Edits to a minibinder against ribulose-phosphate 3-epimerase

The target is ribulose-phosphate 3-epimerase from the Patescibacteria group.

Target sequence: MARDASVEETMIEVIPGILEKNFEAMQQKIDLVKSHVKSIHIDVLDNTLFHNVTYNYWPAYKALTLANFYEAHLMVADPSSYVAPLVENGFRRLIAHAEAESIRDFVTQARAHEVEVGLAFDAGSELELIEPYLEEIDTVLIMTVNAGFSGQTFQPAQLTKIKRIHEEYPNLPISVDGGINKTTAPEAIASGATRLTVTSYLFKENPDQIEKAIQELSR

Starting binder sequence: MTEEEVRERARHMAAFMAPQYEKYGIDIEDPETMAMVLELFRDLPVTEADEELIARIYREVYAEFRAAR

Folding the sequences together gives this model.
């Protein structure tokens, strides 16, 4: 249940992003954030859509997904193949890239489960890729860096995509991913984003001050 | 983690990825591809022999997948 309207308008969710190749590195980052956040964002790469790989032993997530709300950012060419394994292991939001093959099948399959369905598209891609789906999905993820790798610099030009979606679909939650820090978070929020996926600002720049860093980004 | 647990995890991960790599033409015999796979096990006390074991498991699982097609 939402509080009064003014609290809801200022509620920004900071979601730590995990892009890791092995379980121990992933678990260490999760341990730093899990008591401070509702949701955790897992980047999934398998070398099919982008030239990178991340940890993919899904049974290891079963215990983790009991404690927090897990979303998967599927930067893969066949996101449909991930739906059943991820849902079975406790993921509650699945976000695929519109550049993937058969994205219609992904949306259809994911909607058949009790999970939130989202679409992302890379910084160089056009918003029109997701327009046919905007009334069928629960969230949009706007990339403010090029997908597939961590540590890139925020692209202010991508804010226009956030503004356009927010104006036309004011009730559709918009997440942003890429280069979010204390300087760029206000710009994304002002454009209409309500979820901020944050990686290096938390884990590289403020690893000893996670709670304070999260509060700072959420205003 | 025991050697048996490493073997079972490797077999599971390889079985999940074999259909994807076959579909998109990614060759498990490519040294760069195998190097990426081995990165997924970096958190284990992995020796040179363990890396050879993991590579062999992936090749075996992929061969089984191709034979079943």

All structures and binding outcomes described here are computed predictions, not measurements.

In trial 1, the binder edits Glu32→Gln/Glu39→Asp amount to a predicted loss for binding against the starting design, which is the initial reference. Both positions lie in helix 2. Glu32 hydrogen-bonds to target His51, which the neutral glutamine only grazes, while the shorter Asp39 still rests against target Lys21. Elsewhere, binder Phe16 loses target Pro85 and binder Asp43 loses target Phe23. The missing bond to the histidine is a plausible cause, but neither edit is tested alone. Both are dropped.

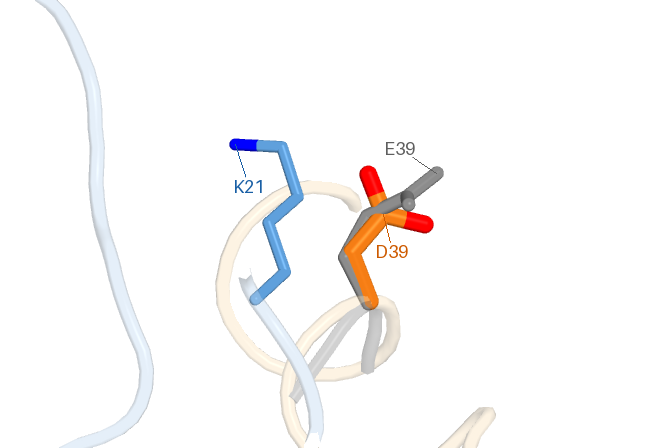
Binder Glu39→Asp beside target Lys21, with the old side chain in gray, the new one in orange and the target in blue. The close-ups each come from a single predicted structure, whose polar contacts are dashed; the text follows the consensus of the predictions, so the two can differ.

Carrying Met17→Ser in trial 2, the binder forms a predicted interaction weaker than that of the reference. Met17, in helix 1, lies against target Asp46, whereas serine only brushes target Asn56. Binder Tyr21, a turn away, also loses its hydrogen bond to the backbone of target Asp46 and its contact with target Thr48. The long methionine may fill space and support its neighbors in a way a small polar residue cannot. It is retained.

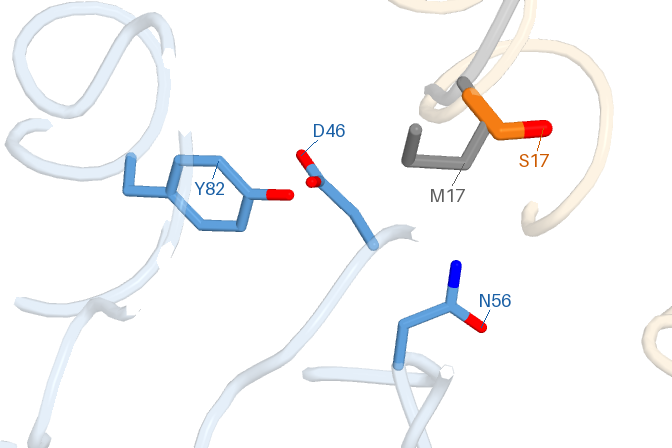
Binder Met17→Ser with target Asp46, Asn56 and Tyr82.

If the binder is edited by Gln20→Gly/Tyr24→Arg, as in trial 3, it is expected to bind the target more strongly. Both sites are in helix 1. Glycine gives up the glutamine's hydrogen bond to target Ser81 and makes only glancing contacts. Tyr24 lies against target Thr48, Ala77 and Asp78 and bonds to the Ala77 backbone; arginine keeps the packing with Thr48 and Ala77 and bonds to the Thr48 backbone instead.

Nearby, binder Phe16 gains contact with target Asn56 and a bond from its own backbone to target Ser81, and binder Pro19 meets target Asp78, although binder Arg9, Met13 and Met17 lose contacts. Removing the side chain at position 20 may let the helix settle closer, and arginine may suit the acidic surroundings, but their contributions cannot be separated. This design becomes the reference.

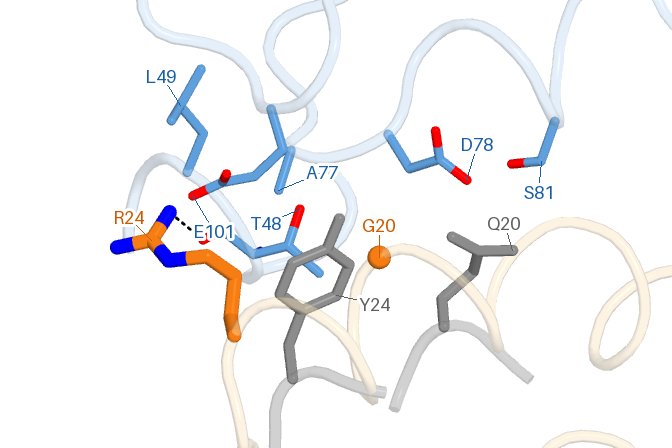
Binder Gln20→Gly/Tyr24→Arg with target Thr48, Leu49, Ala77, Asp78, Ser81 and Glu101.

Trial 4 sets Ala14→Leu against the reference, and modelled binding is stronger. Neither residue at this helix 1 position makes lasting contact with the target, so the effect is presumably indirect, perhaps through the larger side chain adjusting how the binder's helices pack. Binder His12 gains a hydrogen bond to the backbone of target Asn56 and contact with target Trp58, and binder Met17 returns to target Asp46. In exchange, binder Met13 leaves target Tyr57, and target Ser81 loses its bond to the binder's Phe16 backbone and its contact with binder Pro19. Leu14 is carried forward in the new reference.

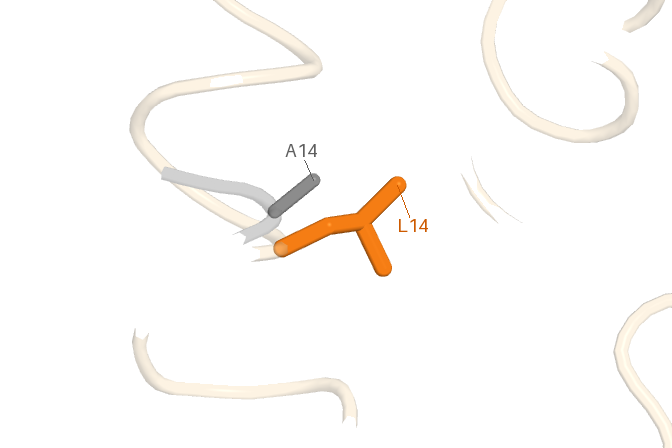
Binder Ala14→Leu, with no target residue near enough to be drawn.

For Phe16→Ala in trial 5, the prediction, in short, is worse binding. The phenyl ring projects from helix 1 into a partly aromatic patch formed by target Asn56, Trp58, Ser81 and Tyr82. Alanine keeps only the packing with Tyr82, adding a backbone hydrogen bond to Ser81, and binder His12 loses its hold on target Asn56 and Trp58. New contacts between binder Glu8 and target Tyr57 apparently do not make up for the nonpolar surface the ring buried. The reference stands.

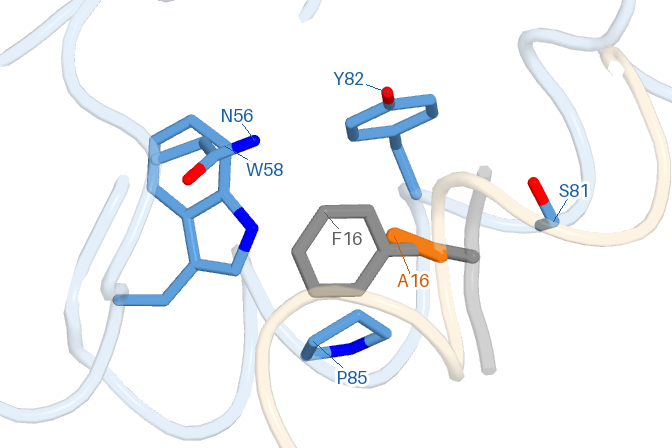
Binder Phe16→Ala with target Asn56, Trp58, Ser81, Tyr82 and Pro85.

In trial 6, Glu8→Asp/Phe16→Ala is a computed loss for binding. Glu8, in helix 1, has no stable partner in the reference, while Asp8 here hydrogen-bonds to target Tyr57. Ala16 again keeps to target Ser81 and Tyr82, and binder His12 again parts from target Asn56 and Trp58. An extra polar bond seems a poor substitute for the ring, and neither edit is kept.

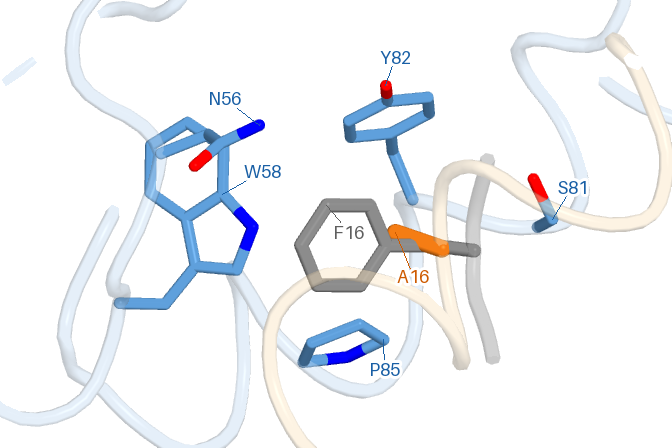
The binder's Phe16→Ala edit among target Asn56, Trp58, Ser81, Tyr82 and Pro85.

With Met17→Ser in trial 7, the binder's modelled interaction is far weaker than that of the reference. This time serine still touches target Asp46, as methionine does, while binder Phe16 loses target Asn56 and binder Leu40 gains target Lys21. These small shifts do not explain so large a drop. Serine nevertheless fares worse in both backgrounds, which suggests that methionine's bulk matters, and Met17 stays.

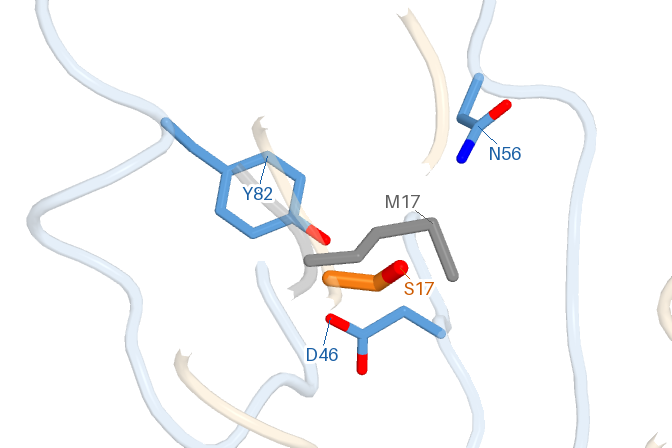
Binder Met17→Ser near target Asp46, Asn56 and Tyr82.

Edited by Phe16→Ala/Pro45→Ile in trial 8, the binder is predicted to bind far less strongly. It cannot be placed reliably on the target, so the new contacts are unknown. In the reference, Pro45 sits in a binder loop and does not consistently touch the target. Losing a proline that may stiffen this loop could compound the loss of the ring, though Pro45→Ile is not tested alone. Both edits are discarded.

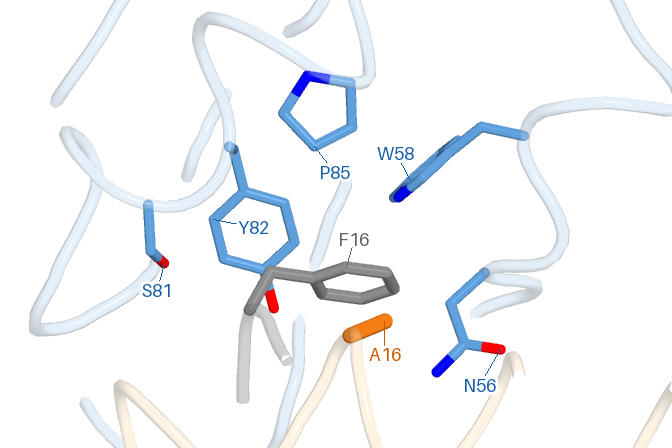
Binder Phe16→Ala, shown with target Asn56, Trp58, Ser81, Tyr82 and Pro85.

Trial 9 compares Glu4→Asp/Phe16→Ala with the reference, and predicted binding is weaker. Position 4, early in helix 1, has no lasting target contact with either acid. Ala16 loses the ring's packing against target Asn56 and Trp58, and binder His12 lets go of the same residues. Since Phe16→Ala alone behaves similarly, it probably accounts for the result. The reference is unchanged.

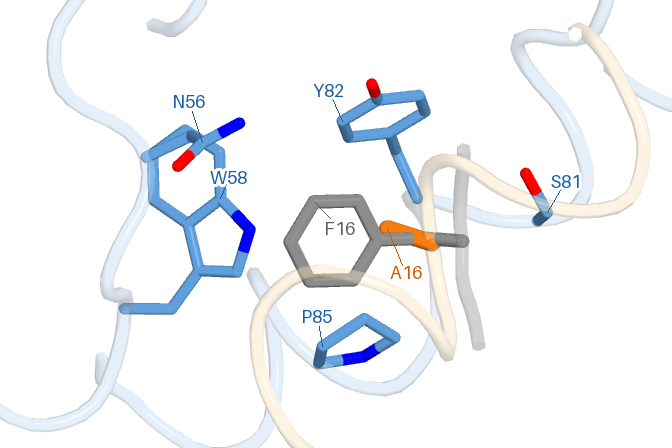
Target Asn56, Trp58, Ser81, Tyr82 and Pro85 around the binder's Phe16→Ala edit.

For Pro19→Leu/Leu40→Met in trial 10, the expectation is much worse binding. Pro19, in helix 1, rests on target Asp78, but leucine finds no steady partner, and binder Lys23 loses its salt bridge to that aspartate. In helix 2, Leu40 covers target Val53 and Thr54, while methionine keeps only Val53. Separate parts of the interface are thus disturbed at once, and either or both could be responsible. Neither edit is adopted.

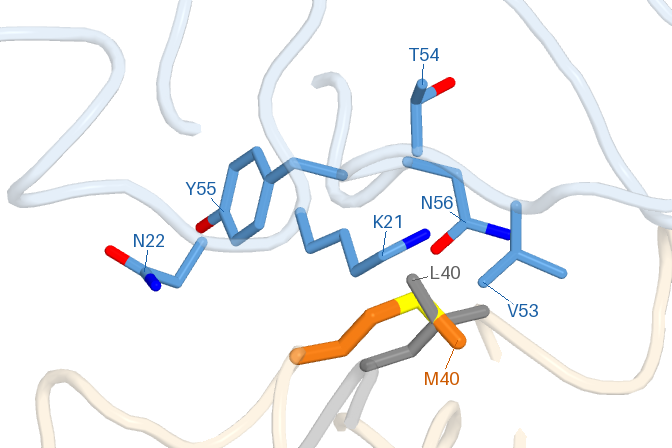
Binder Leu40→Met with target Lys21, Asn22, Val53, Thr54, Tyr55 and Asn56.

In trial 11, Glu8→Asp is essentially neutral for predicted binding. The edit shortens the side chain and preserves its charge, and neither version engages the target steadily. The bond to target Tyr57 seen in trial 6 does not appear with Phe16 in place, and the loss in that trial probably came from Phe16→Ala. The reference keeps Glu8.

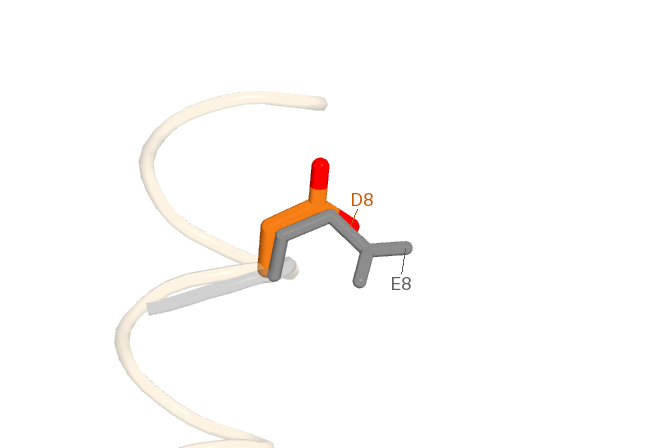
Binder Glu8→Asp, with no target residue close enough to show.

Bearing Arg24→Asn in trial 12, the binder forms a weaker computed interaction than the reference does. Arginine reaches from the end of helix 1 across target Thr48 and Ala77. The shorter asparagine touches Thr48 and gains a hydrogen bond to its backbone, but loses Ala77. Reach, and possibly positive charge near target Asp78 and Glu101, appears to count for more than the added bond. Arg24 is retained.

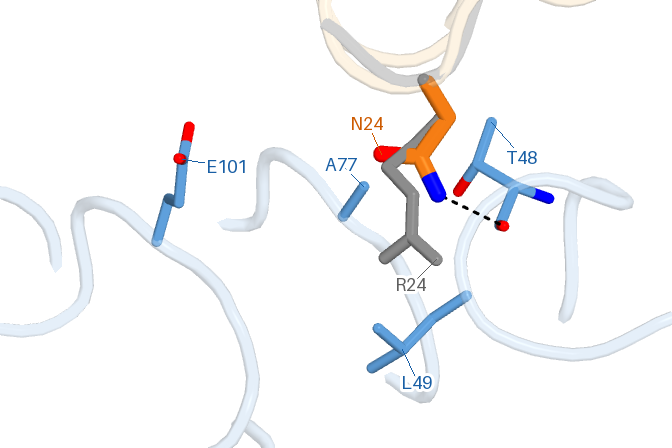
Binder Arg24→Asn with target Thr48, Leu49, Ala77 and Glu101.

If Glu32→Asp/Met36→Gly is introduced, as in trial 13, the binder is expected to bind less strongly. Both edits shorten side chains on helix 2. Aspartate scarcely reaches target His51, to which glutamate hydrogen-bonds. Met36 spreads over target Asn47, His51 and Val53, whereas glycine only skims Val53 and may also loosen the helix. The share of each edit is unresolved, and both are dropped.

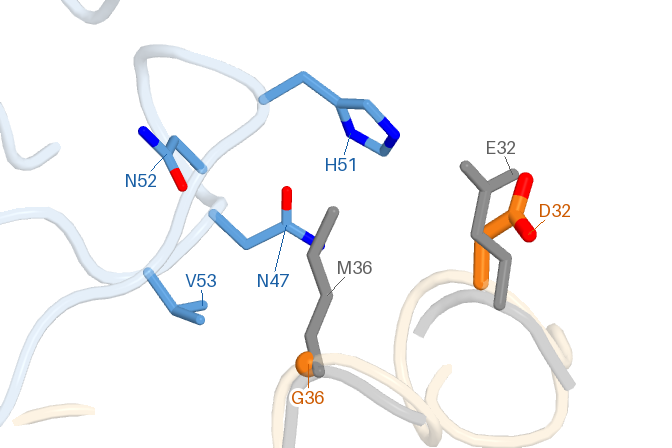
Binder Glu32→Asp/Met36→Gly with target Asn47, His51, Asn52 and Val53.

Trial 14 weighs Leu53→Arg against the reference, and modelled binding is about equivalent. This binder position is in helix 3, and neither residue has a persistent target contact, which probably explains why swapping a nonpolar side chain for a charged one matters so little. The edit is not carried forward.

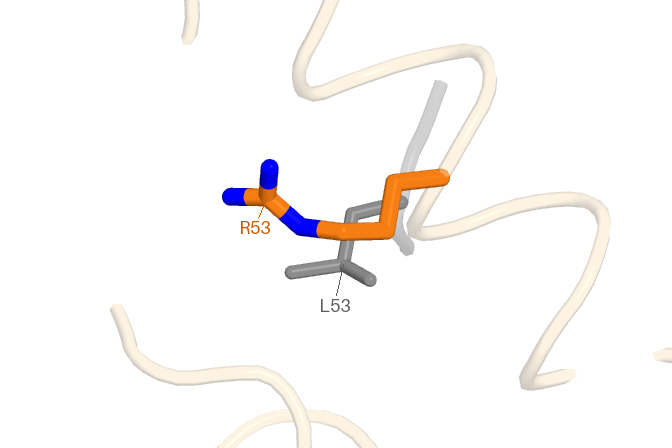
Binder Leu53→Arg, with no target residue within drawing range.

For Phe16→Met/Leu40→Phe in trial 15, the prediction, in brief, is far worse binding. Met16 keeps target Trp58 and Tyr82 and reaches Pro85, but gives up Asn56 and Ser81. Phe40 keeps target Val53 and trades Thr54 for Asn56. Binder His12 loses its bond to the target backbone, and binder Glu32 and Met36 no longer pack against target His51. Both replacements are hydrophobic, so shape probably matters at one or both sites. The reference stands.

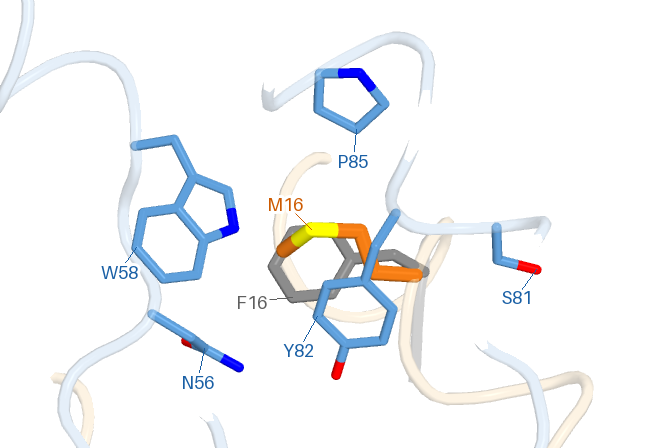
Binder Phe16→Met with target Asn56, Trp58, Ser81, Tyr82 and Pro85.

In trial 16, Val46→Glu makes no appreciable difference to predicted binding. Neither valine nor glutamate at this binder loop position settles against the target, so the added charge presumably has little to act on. The binder keeps Val46.

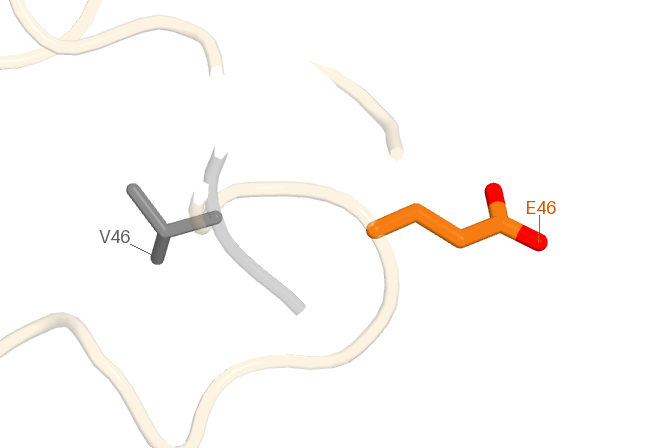
Binder Val46→Glu, with the old binder laid onto the new pose and no target residue near enough to be drawn.

Carrying Leu40→Gln in trial 17, the binder forms a predicted interaction weaker than that of the reference. Glutamine replaces leucine's packing against target Val53 and Thr54 with hydrogen bonds to the backbone of target Thr54 and Asn56 and contact with target Tyr55. Binder Met13 and Asp43 gain contacts, but binder His12 loses target Asn56 and Trp58, and binder Glu32 loses its bond to target His51. The new polar bonds seem not to repay the lost nonpolar fit and these wider shifts. The edit is set aside.

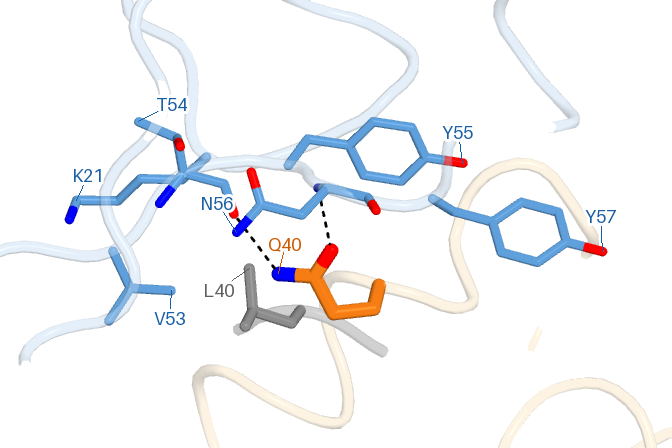
Binder Leu40→Gln with target Lys21, Val53, Thr54, Tyr55, Asn56 and Tyr57.

The best design overall is the reference established in trial 4. It carries Ala14→Leu/Gln20→Gly/Tyr24→Arg, has a confidently modelled interface and is predicted to bind far better than the starting design.

Final binder sequence: MTEEEVRERARHMLAFMAPGYEKRGIDIEDPETMAMVLELFRDLPVTEADEELIARIYREVYAEFRAAR

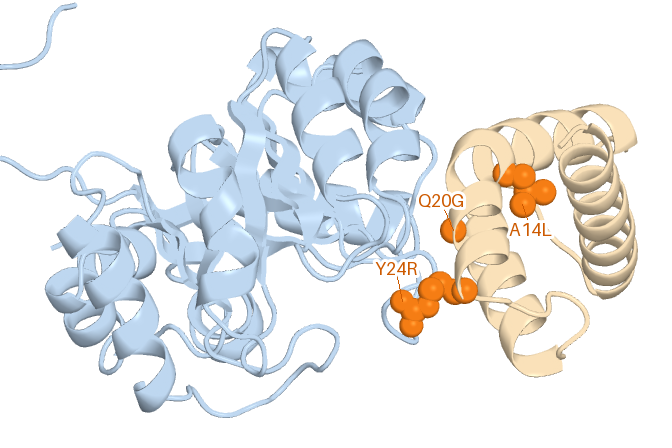
The whole final complex, with the target in pale blue, the binder in pale orange and the side chains that differ from the start as orange spheres.

Against this target, the predictions favor a binder whose helix 1 sets an aromatic ring, Phe16, against target Trp58 and Tyr82, with binder His12 bonding to the backbone of target Asn56 and a long nonpolar Met17 beside target Asp46. Further along, the favored arrangement has binder Pro19 and a positive Lys23 at target Asp78, and pairs Gly20 with a long Arg24 that spans target Thr48 and Ala77. Leucine is preferred to alanine at binder position 14, apparently as indirect support. On helix 2, the predictions favor an aliphatic Leu40 against target Val53 and Thr54 and, on the evidence of paired edits only, the reach of binder Glu32 and Met36 toward target His51.

The changes to avoid are those that shrink the side chains at binder positions 16, 17 and 24, or trade their fit or that of Leu40 for hydrogen bonds. Even the paired hydrophobic replacements tried at the interface are strongly disfavored, while the single edits at binder positions 8, 46 and 53 leave predicted binding about where it was.